# Reshaping a minibinder for a DUF1697 protein

The target was a DUF1697 domain-containing protein from Nakamurella antarctica, and the binder was a 65-residue miniprotein with three helices.

Target sequence: MSRPPQHTSLRHGTMAPMTTYVALLRAVNVGGAKVSMTALREIALRQGWTNVSTYINSGNLLFDSLDGPIRAADLVSSGIEAAIDRHVAVVVRTPDQLAATLERSRELFAHDDDKHVAIAFLDRPVQPASLGQYDLERYVVDGAQVHLLYPTGLGNSKLTTPLIEKKLDAVATTRGRKTVMALVARASKQA

Starting binder: MSEEQRKLEEQLYDLESKLDNLILMTPGGGKKKQRKSYIKDIKEIIEQLPEDRKKEFREILNDII

Here is the predicted structure of the unmutated complex.
């Protein structure tokens, strides 16, 4: 009886496709659960992932992995929970997905300063829905993102990430457009 | 990396995240004094790092502001 096949070369060789991901953590370090960037990078390294880095302390983890996006998100979330004994929701995107999101944001808010524009990344696509009516804020619910304009800043707004989550029945994690631009640049160099 | 360098970089990651969040929360000019204070502190800590690490944290600061 022949020996079972061995899978050693696929993980070692360049023929297996590595995917670059950016994991976006929900509500860490600024008013949320504390997760050190060293701990976050170690969680990723323990998965056997490569090209591991973080961007600022607001929960942006970059890595290359053979895992699919759902499993990658679960592994990050489980690793964090094991490290700090708290659940942290995680949304994962590829560089192409982030770039497409940024392009859409620029189409929608072409004449708005980046500082006033944000994107809420959702853990699932949703149908267009109302988040309410606002005198100054504007928004577009668009698949797995909500594009947001905060002319006076998020801190002065009732159009908050928790409200978005409640209205859409989804996990949401929000980043300013400048942060998304930086993440696209860093993740695209890696891909 | 030395323990001192590690502590400095942790301080930078924390301050840069606070600055990024402050800009998102009040981009139009609220908290200008606090933003200037964070920027000053970030720049002073950056100067204590090796040259390759200075470049990285300066790039992050420029991305934020």
């Amino acid at each position: 009886m022949s020996r079972p096949p061995q899978h050693t070369s696929l993980r070692h060789g360049t023929m297996a496709p590595m995917t670059t991901y950016v994991a976006l953590l929900r509500a860490v370090n600024v008013g949320g659960a504390k997760v050190s960037m060293t701990a976050l990078r170690e969680i990723a390294l323990r998965q056997g992932w490569t090209n591991v880095s973080t961007y600022i302390n607001s929960g942006n983890l970059l890595f290359d992995s053979l895992d699919g996006p759902i499993r990658a998100a679960d592994l990050v979330s489980s690793g964090i929970e094991a490290a700090i004994d708290r659940h942290v929701a995680v949304v994962v995107r590829t560089p192409d997905q982030l770039a497409a999101t940024l392009e859409r944001s620029r189409e929608l808010f072409a004449h708005d300063d980046d500082k006033h524009v944000a994107i809420a990344f959702l853990d699932r696509p949703v149908q267009p829905a109302s988040l309410g009516q606002y005198d100054l804020e504007r928004y577009v619910v668009d698949g797995a993102q909500v594009h947001l304009l905060y002319p006076t800043g998020l801190g002065n707004s009732k159009l908050t990430t928790p409200l978005i989550e409640k209205k859409l029945d989804a996990v949401a994690t929000t980043r300013g457009r400048k942060t998304v631009m930086a993440l696209v640049a860093r993740a695209s160099k890696q891909a | 990396m030395s323990e001192e360098q590690r502590k400095l970089e942790e301080q930078l990651y924390d301050l840069e995240s606070k600055l990024d969040n402050l800009i998102l929360m009040t981009p139009g000019g609220g908290k200008k004094k606090q933003r200037k204070s964070y920027i000053k502190d970030i720049k002073e800590i950056i100067e204590q790092l090796p040259e390759d690490r200075k470049k990285e944290f300066r790039e992050i600061l420029n991305d934020i502001i």

The site combined loops and helices. The binder's first helix lay against the target's Val30, Ile56, Asn57 and Thr179 and ended beside its Leu154 and Gly155. The third helix reached the target's Tyr55, Lys178 and Ala182.

A script chose the mutations, applying each set to the best design so far, called the incumbent. All structures and binding outcomes were predictions, untested by experiment.

## 1. Lysine in place of Leu24

The binder's Leu24, near the end of the first helix, rested against the target's Leu154, and their backbones shared a hydrogen bond. Relative to the incumbent, the lysine variant was predicted to bind far worse. No reliable bound arrangement emerged, perhaps because a charged side chain suited this nonpolar contact poorly.

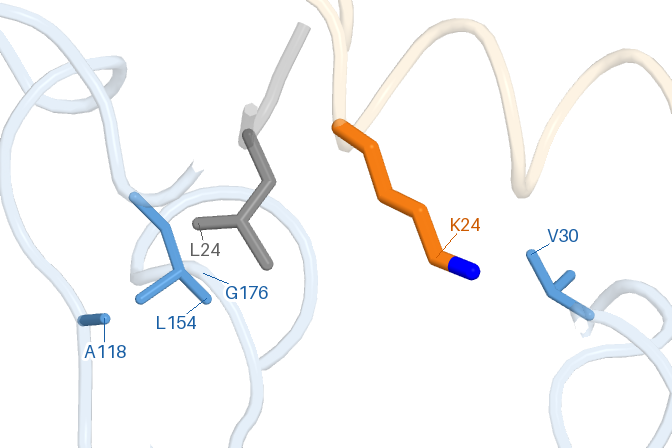
Lysine (orange) in place of Leu24 (gray), overlaid on the incumbent's pose, with target Val30, Ala118, Leu154 and Gly176 in blue. Only one of the repeated predictions is pictured each time, with dashes for its possible hydrogen bonds; the text goes by what most predictions agree on, which may be fewer bonds.

## 2. Serine in place of Glu10, asparagine in place of Asp14

The binder's Glu10 only grazed the target's Thr38, as Asp14 did the target's Asn57. In predicted binding, this variant fell far short of the incumbent, and its position on the target was uncertain. Such faint contacts did not explain the loss. Both mutations removed negative charge, which may have mattered, but their effects could not be separated.

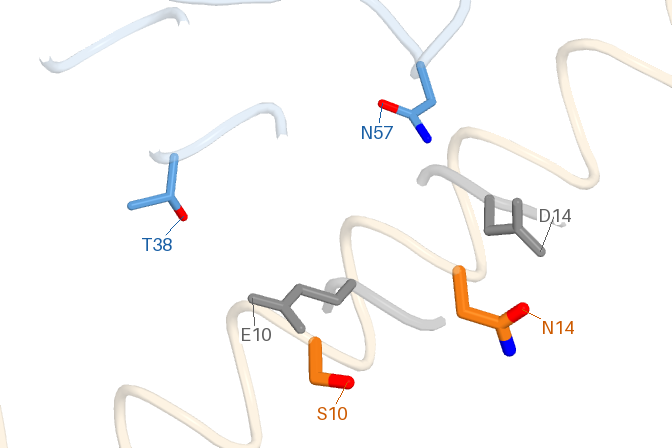
Serine and asparagine in place of Glu10 and Asp14, overlaid on the incumbent's pose near target Thr38 and Asn57.

## 3. Leucine in place of Asn21, serine in place of Lys33

The binder's Asn21 sat against the target's Val30, while Lys33, in the second helix, made no lasting contact. The pair was predicted to lower affinity sharply, leaving no dependable pose. Position 21 was the likelier cause because it lay at the interface, though this variant could not settle that.

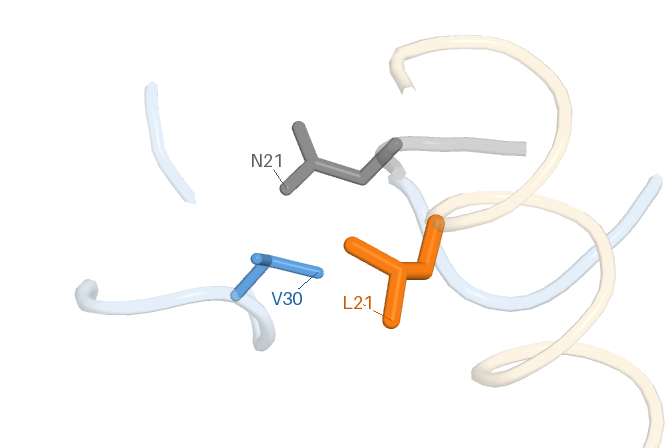
Leucine in place of Asn21, superimposed on the incumbent's pose beside target Val30.

## 4. Methionine in place of Ser17

The binder's Ser17 nestled against the target's Asn57 and hydrogen-bonded to its backbone. With methionine, modelled target engagement was greatly reduced, and no convincing complex formed. Methionine lacks serine's hydroxyl and is much longer, so it probably gave up the bond and crowded the target's loop.

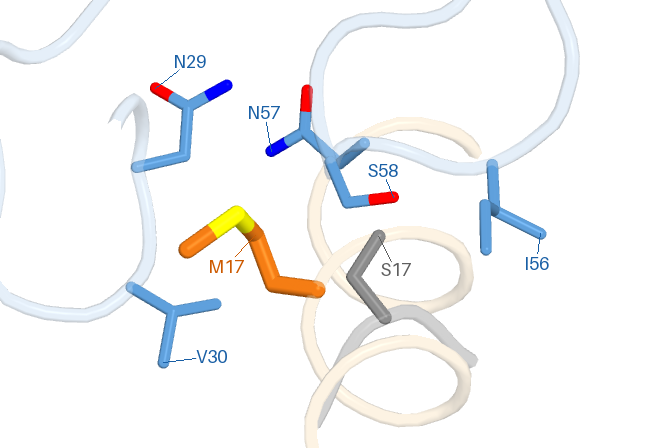
Methionine in place of Ser17, overlaid on the incumbent's pose near target Val30, Ile56, Asn57 and Ser58.

## 5. Histidine in place of Met25

The binder's Met25 lay against the target's Leu154 and Gly155, sharing a backbone hydrogen bond with the glycine. The variant's predicted grip was far looser than before, and it could not be placed with confidence. A rigid, more polar ring may have followed this loop less well than flexible methionine.

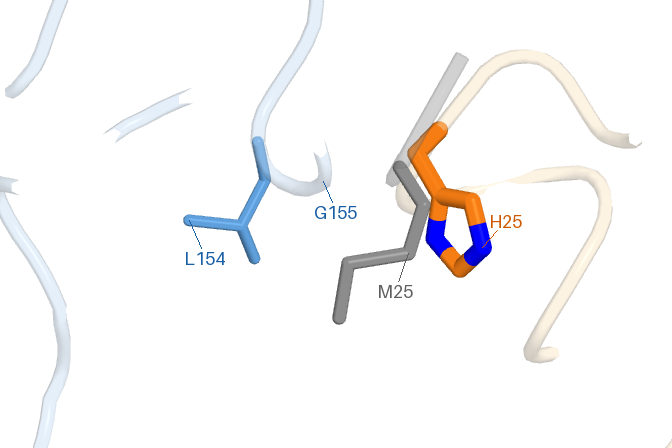
Histidine in place of Met25, with target Leu154 and Gly155.

## 6. Phenylalanine in place of Leu24

This mutation put an aromatic ring where the binder's leucine met the target's Leu154. The variant was expected to bind worse than the incumbent, and its pose was uncertain. The penalty was milder than with lysine, suggesting that nonpolar character helped but shape also counted.

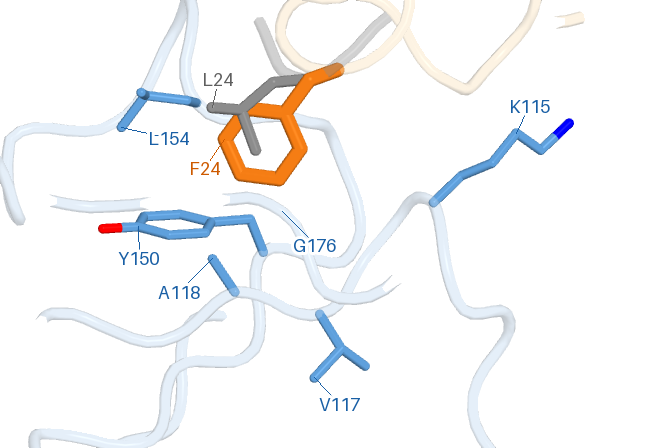
Phenylalanine in place of Leu24, with target Lys115, Ala118, Tyr150 and Leu154.

## 7. Glutamate in place of Asp63

The binder's Asp63, in the third helix, touched the target's Ala182. The glutamate variant outperformed the incumbent in predicted binding and replaced it.

Glu63 kept the Ala182 contact, leaned on and hydrogen-bonded to the target's Tyr55, and formed a salt bridge with its Arg186. Glutamate carries the same charge on a chain one carbon longer, so the gain probably came from reach.

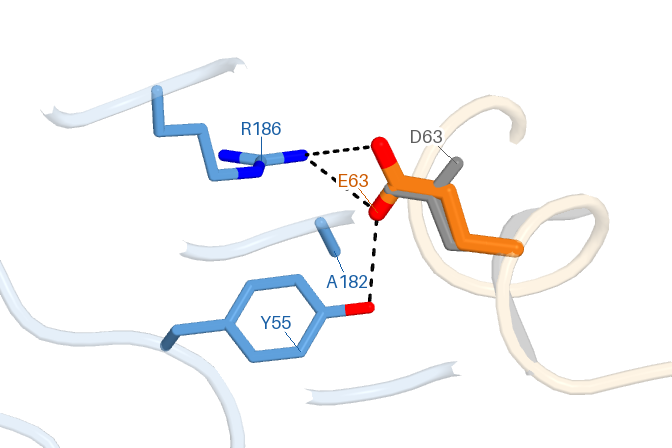
Glutamate in place of Asp63, with target Tyr55, Ala182 and Arg186.

## 8. Glutamate in place of Ile23

The binder's Ile23, in the first helix, just brushed the target's Lys115. Glutamate was computed to be strongly affinity-lowering and gave no trustworthy pose. A nearby lysine does not guarantee a salt bridge, and partly burying a charge may have cost more than any attraction repaid.

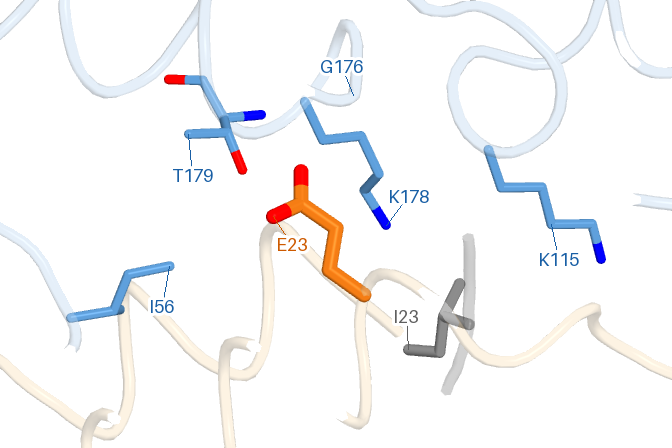
Glutamate in place of Ile23, overlaid on the incumbent's pose near target Ile56, Lys115, Lys178 and Thr179.

## 9. Glutamate in place of Ile23, phenylalanine in place of Leu24

These neighbouring binder residues lay by the target's Lys115 and Leu154, respectively. Mutating both left predicted engagement far below the incumbent's, with no clear bound position. Each mutation had been unfavorable alone, and neither appeared to compensate for the other.

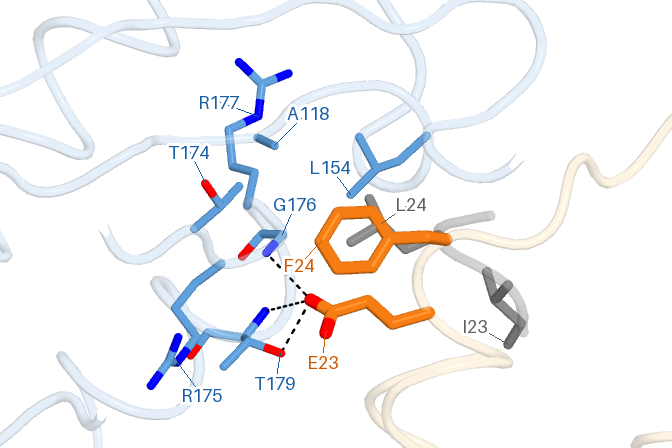
Glutamate and phenylalanine in place of Ile23 and Leu24, with target Ala118, Leu154, Gly176 and Thr179.

## 10. Aspartate in place of Gly30, tyrosine in place of Arg35

Neither the binder's Gly30, in a loop, nor its Arg35, in the second helix, touched the target consistently. The variant's modelled grip was tighter than before, and both mutations joined Glu63 in the incumbent.

Asp30 still made no lasting contact and Tyr35 only skimmed the target's Lys115, but the binder's Ile23 now settled against that lysine. The pair may have adjusted how this end of the binder sat, though neither mutation could be credited alone.

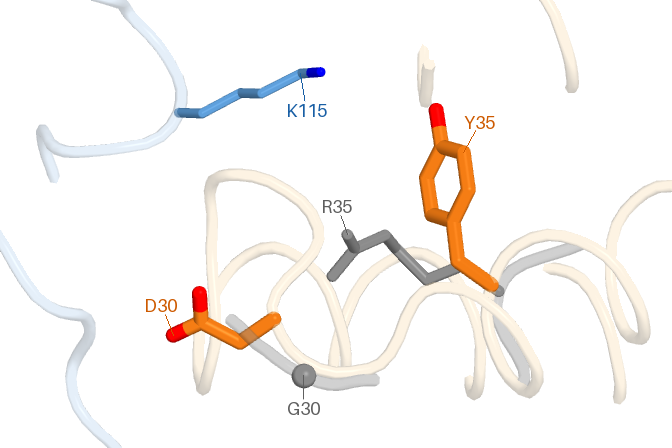
Aspartate and tyrosine in place of Gly30 and Arg35, with target Lys115.

## 11. Serine in place of Thr26

The binder's Thr26, in the loop after the first helix, had no regular partner on the target. The serine variant was predicted to bind better and became the incumbent. Ser26 had no partner either, so contacts did not explain the gain. Dropping a methyl group might have eased the turn between the binder's Met25 and Pro27, both interface residues.

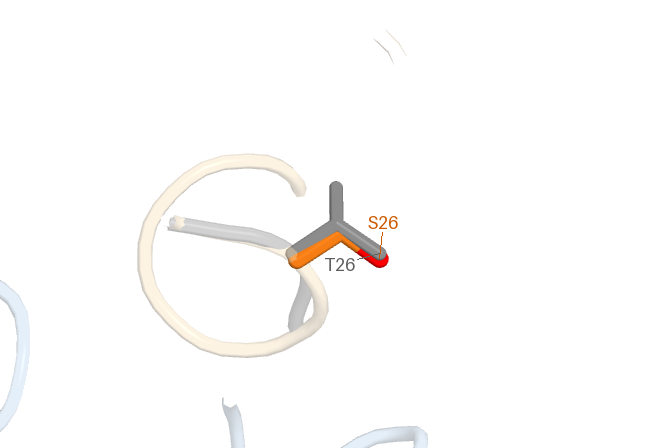
Serine in place of Thr26, with no target residue close enough to show.

## 12. Aspartate in place of Ile60

The binder's Ile60, in the third helix, rested on the target's Tyr55. In computed binding, the aspartate variant underperformed the incumbent.

Asp60 still touched Tyr55 and added a salt bridge to the target's Arg186, while the binder's Tyr13 and Ile64 gained contacts with target Met37 and Ile56, respectively. However, the binder's Ser17 lost its hydrogen bond to target Asn57. That loss, or poorer nonpolar packing on the tyrosine, may have outweighed the additions.

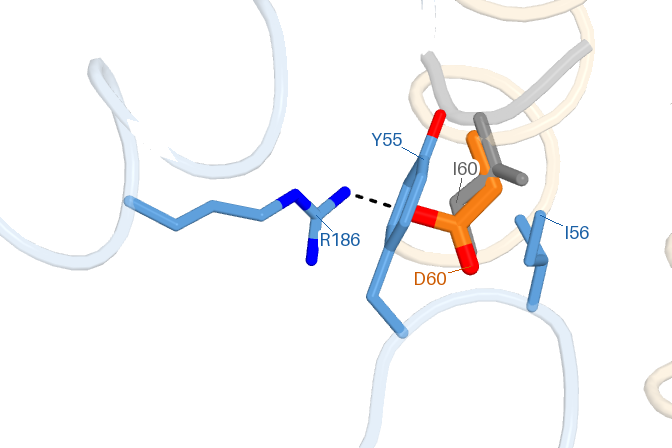
Aspartate in place of Ile60, with target Tyr55, Ile56 and Arg186.

## 13. Lysine in place of Ser17

In the incumbent, Ser17 still bonded to the backbone of the target's Asn57. Lysine was predicted to lower affinity greatly, and no reliable pose was found. Together with the methionine result, this suggested that a long side chain, charged or neutral, fitted poorly where the small hydroxyl sat.

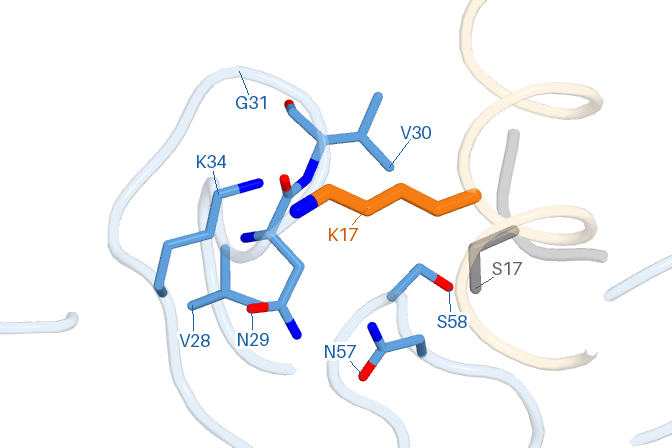
Lysine in place of Ser17, superimposed on the incumbent's pose near target Asn29, Val30, Asn57 and Ser58.

## 14. Leucine in place of Asp14, isoleucine in place of Leu24

The binder's Asp14 lightly touched the target's Asn57, and Leu24 pressed against its Leu154. With both mutations, predicted engagement was much reduced.

Leu14 remained a glancing contact. Ile24 kept the backbone hydrogen bond but no longer packed against Leu154, and the binder's Ile23 lost its packing on target Lys115. Isoleucine branches nearer the backbone, which may have spoiled the fit, although the mutation at position 14 could have contributed.

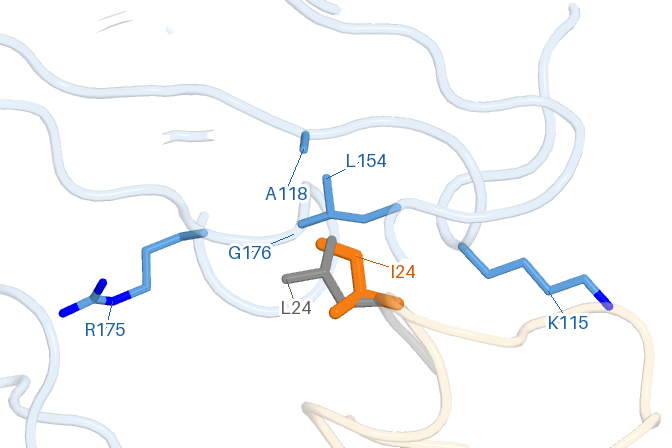
Isoleucine in place of Leu24, with target Lys115, Ala118, Leu154 and Gly176.

## 15. Leucine in place of Asn21

This time the binder's Asn21, which touched the target's Val30, was mutated alone. The expected grip was far looser than before, with no well-defined complex. Leucine could therefore have accounted for variant 3's result, although the incumbent had since changed. It would seem a natural partner for valine, so that contact offered no explanation; asparagine's polarity or smaller size may have mattered.

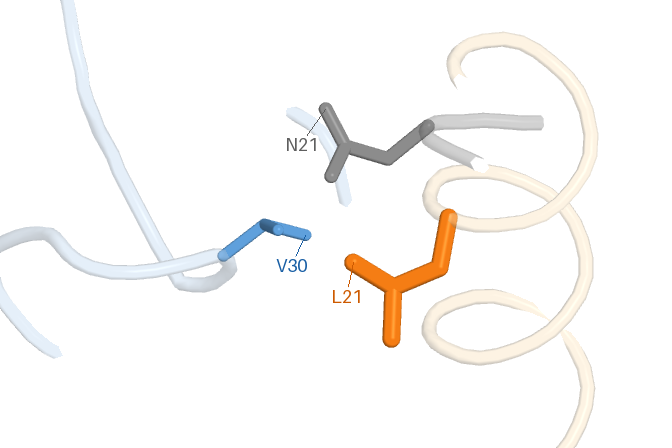
Leucine in place of Asn21, overlaid on the incumbent's pose next to target Val30.

## 16. Glutamine in place of Glu63

The binder's Glu63 contacted the target's Tyr55 and Ala182 and paired with its Arg186. Relative to the incumbent, the glutamine variant was predicted to bind far worse.

Gln63 kept the Tyr55 hydrogen bond and the Ala182 contact, but lost the salt bridge and the packing on Tyr55. Elsewhere, binder Tyr13 met target Met37 and binder Asp14 hydrogen-bonded to target Asn57, while binder Asn21 and Ile23 lost their packing on target Val30 and Lys115. Since glutamine is about glutamate's size but neutral, this position probably needed charge as well as reach.

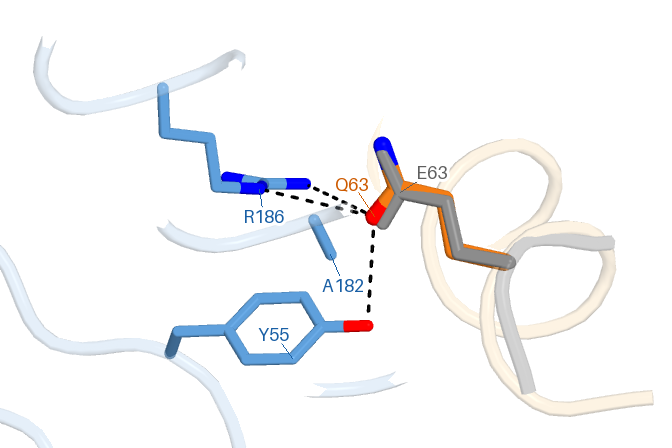
Glutamine in place of Glu63, with target Tyr55, Ala182 and Arg186.

## 17. Methionine in place of Leu24

Here an unbranched, nonpolar chain replaced the binder's leucine beside the target's Leu154. The variant's predicted binding trailed the incumbent's. Met24 preserved both the packing and the backbone bond with Leu154, but the binder's Ile23 no longer rested on target Lys115. Leucine's particular shape may have helped seat this whole turn of helix.

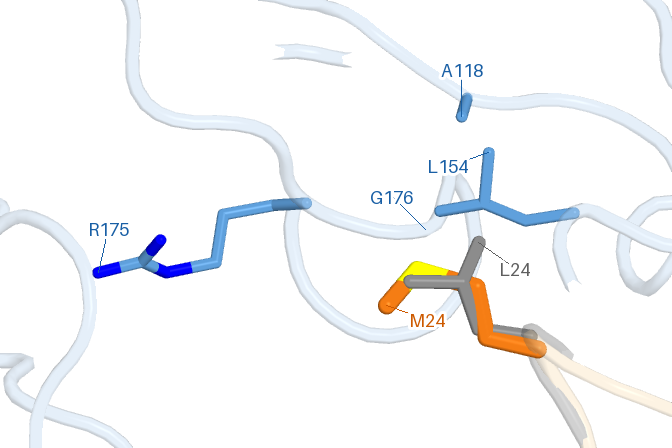
Methionine in place of Leu24, with target Ala118, Leu154, Arg175 and Gly176.

## What this target wants from a binder

The best design was variant 11, which carried serine in place of Thr26, aspartate in place of Gly30, tyrosine in place of Arg35 and glutamate in place of Asp63. It was predicted to bind far better than the starting design, with a confidently modelled interface.

Final binder: MSEEQRKLEEQLYDLESKLDNLILMSPGGDKKKQYKSYIKDIKEIIEQLPEDRKKEFREILNEII

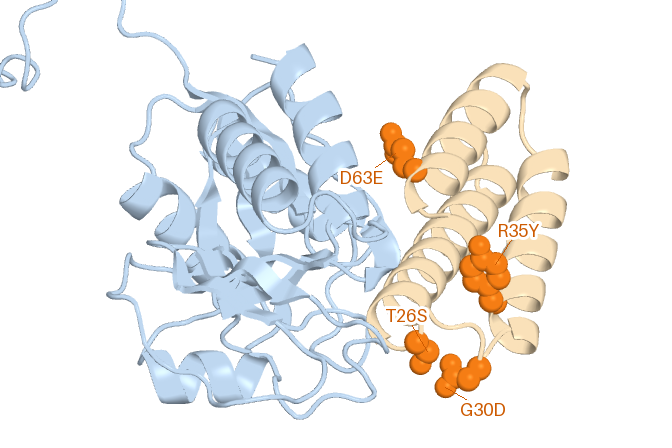
The final complex, with the target pale blue, the binder pale orange and the mutated side chains as orange spheres.

Along the binder's first helix, the predictions favored a small hydrogen-bonding serine at position 17 for the target's Asn57 backbone, asparagine at 21 beside its Val30, and a nonpolar run of Ile23, Leu24 and Met25 by its Lys115, Leu154 and Gly155. The binder's Tyr13 and Asp20 also lay on target Ile56, and its Pro27 on target Lys115, His116, Thr152 and Gly153, but these positions were never varied.

On the third helix, the predictions favored nonpolar Ile60 against the target's Tyr55 and an acid at 63 long enough to reach its Arg186, which also paired with the binder's Glu56 in the final model. Outside the main contacts, they favored the binder's Ser26, and Asp30 together with Tyr35.

The binder mutations to avoid, by these predictions, were long side chains at 17, leucine at 21, acids at 23 or 60, a charged or differently shaped residue at 24, histidine at 25, a neutral amide at 63, and the joint removal of the acids at 10 and 14.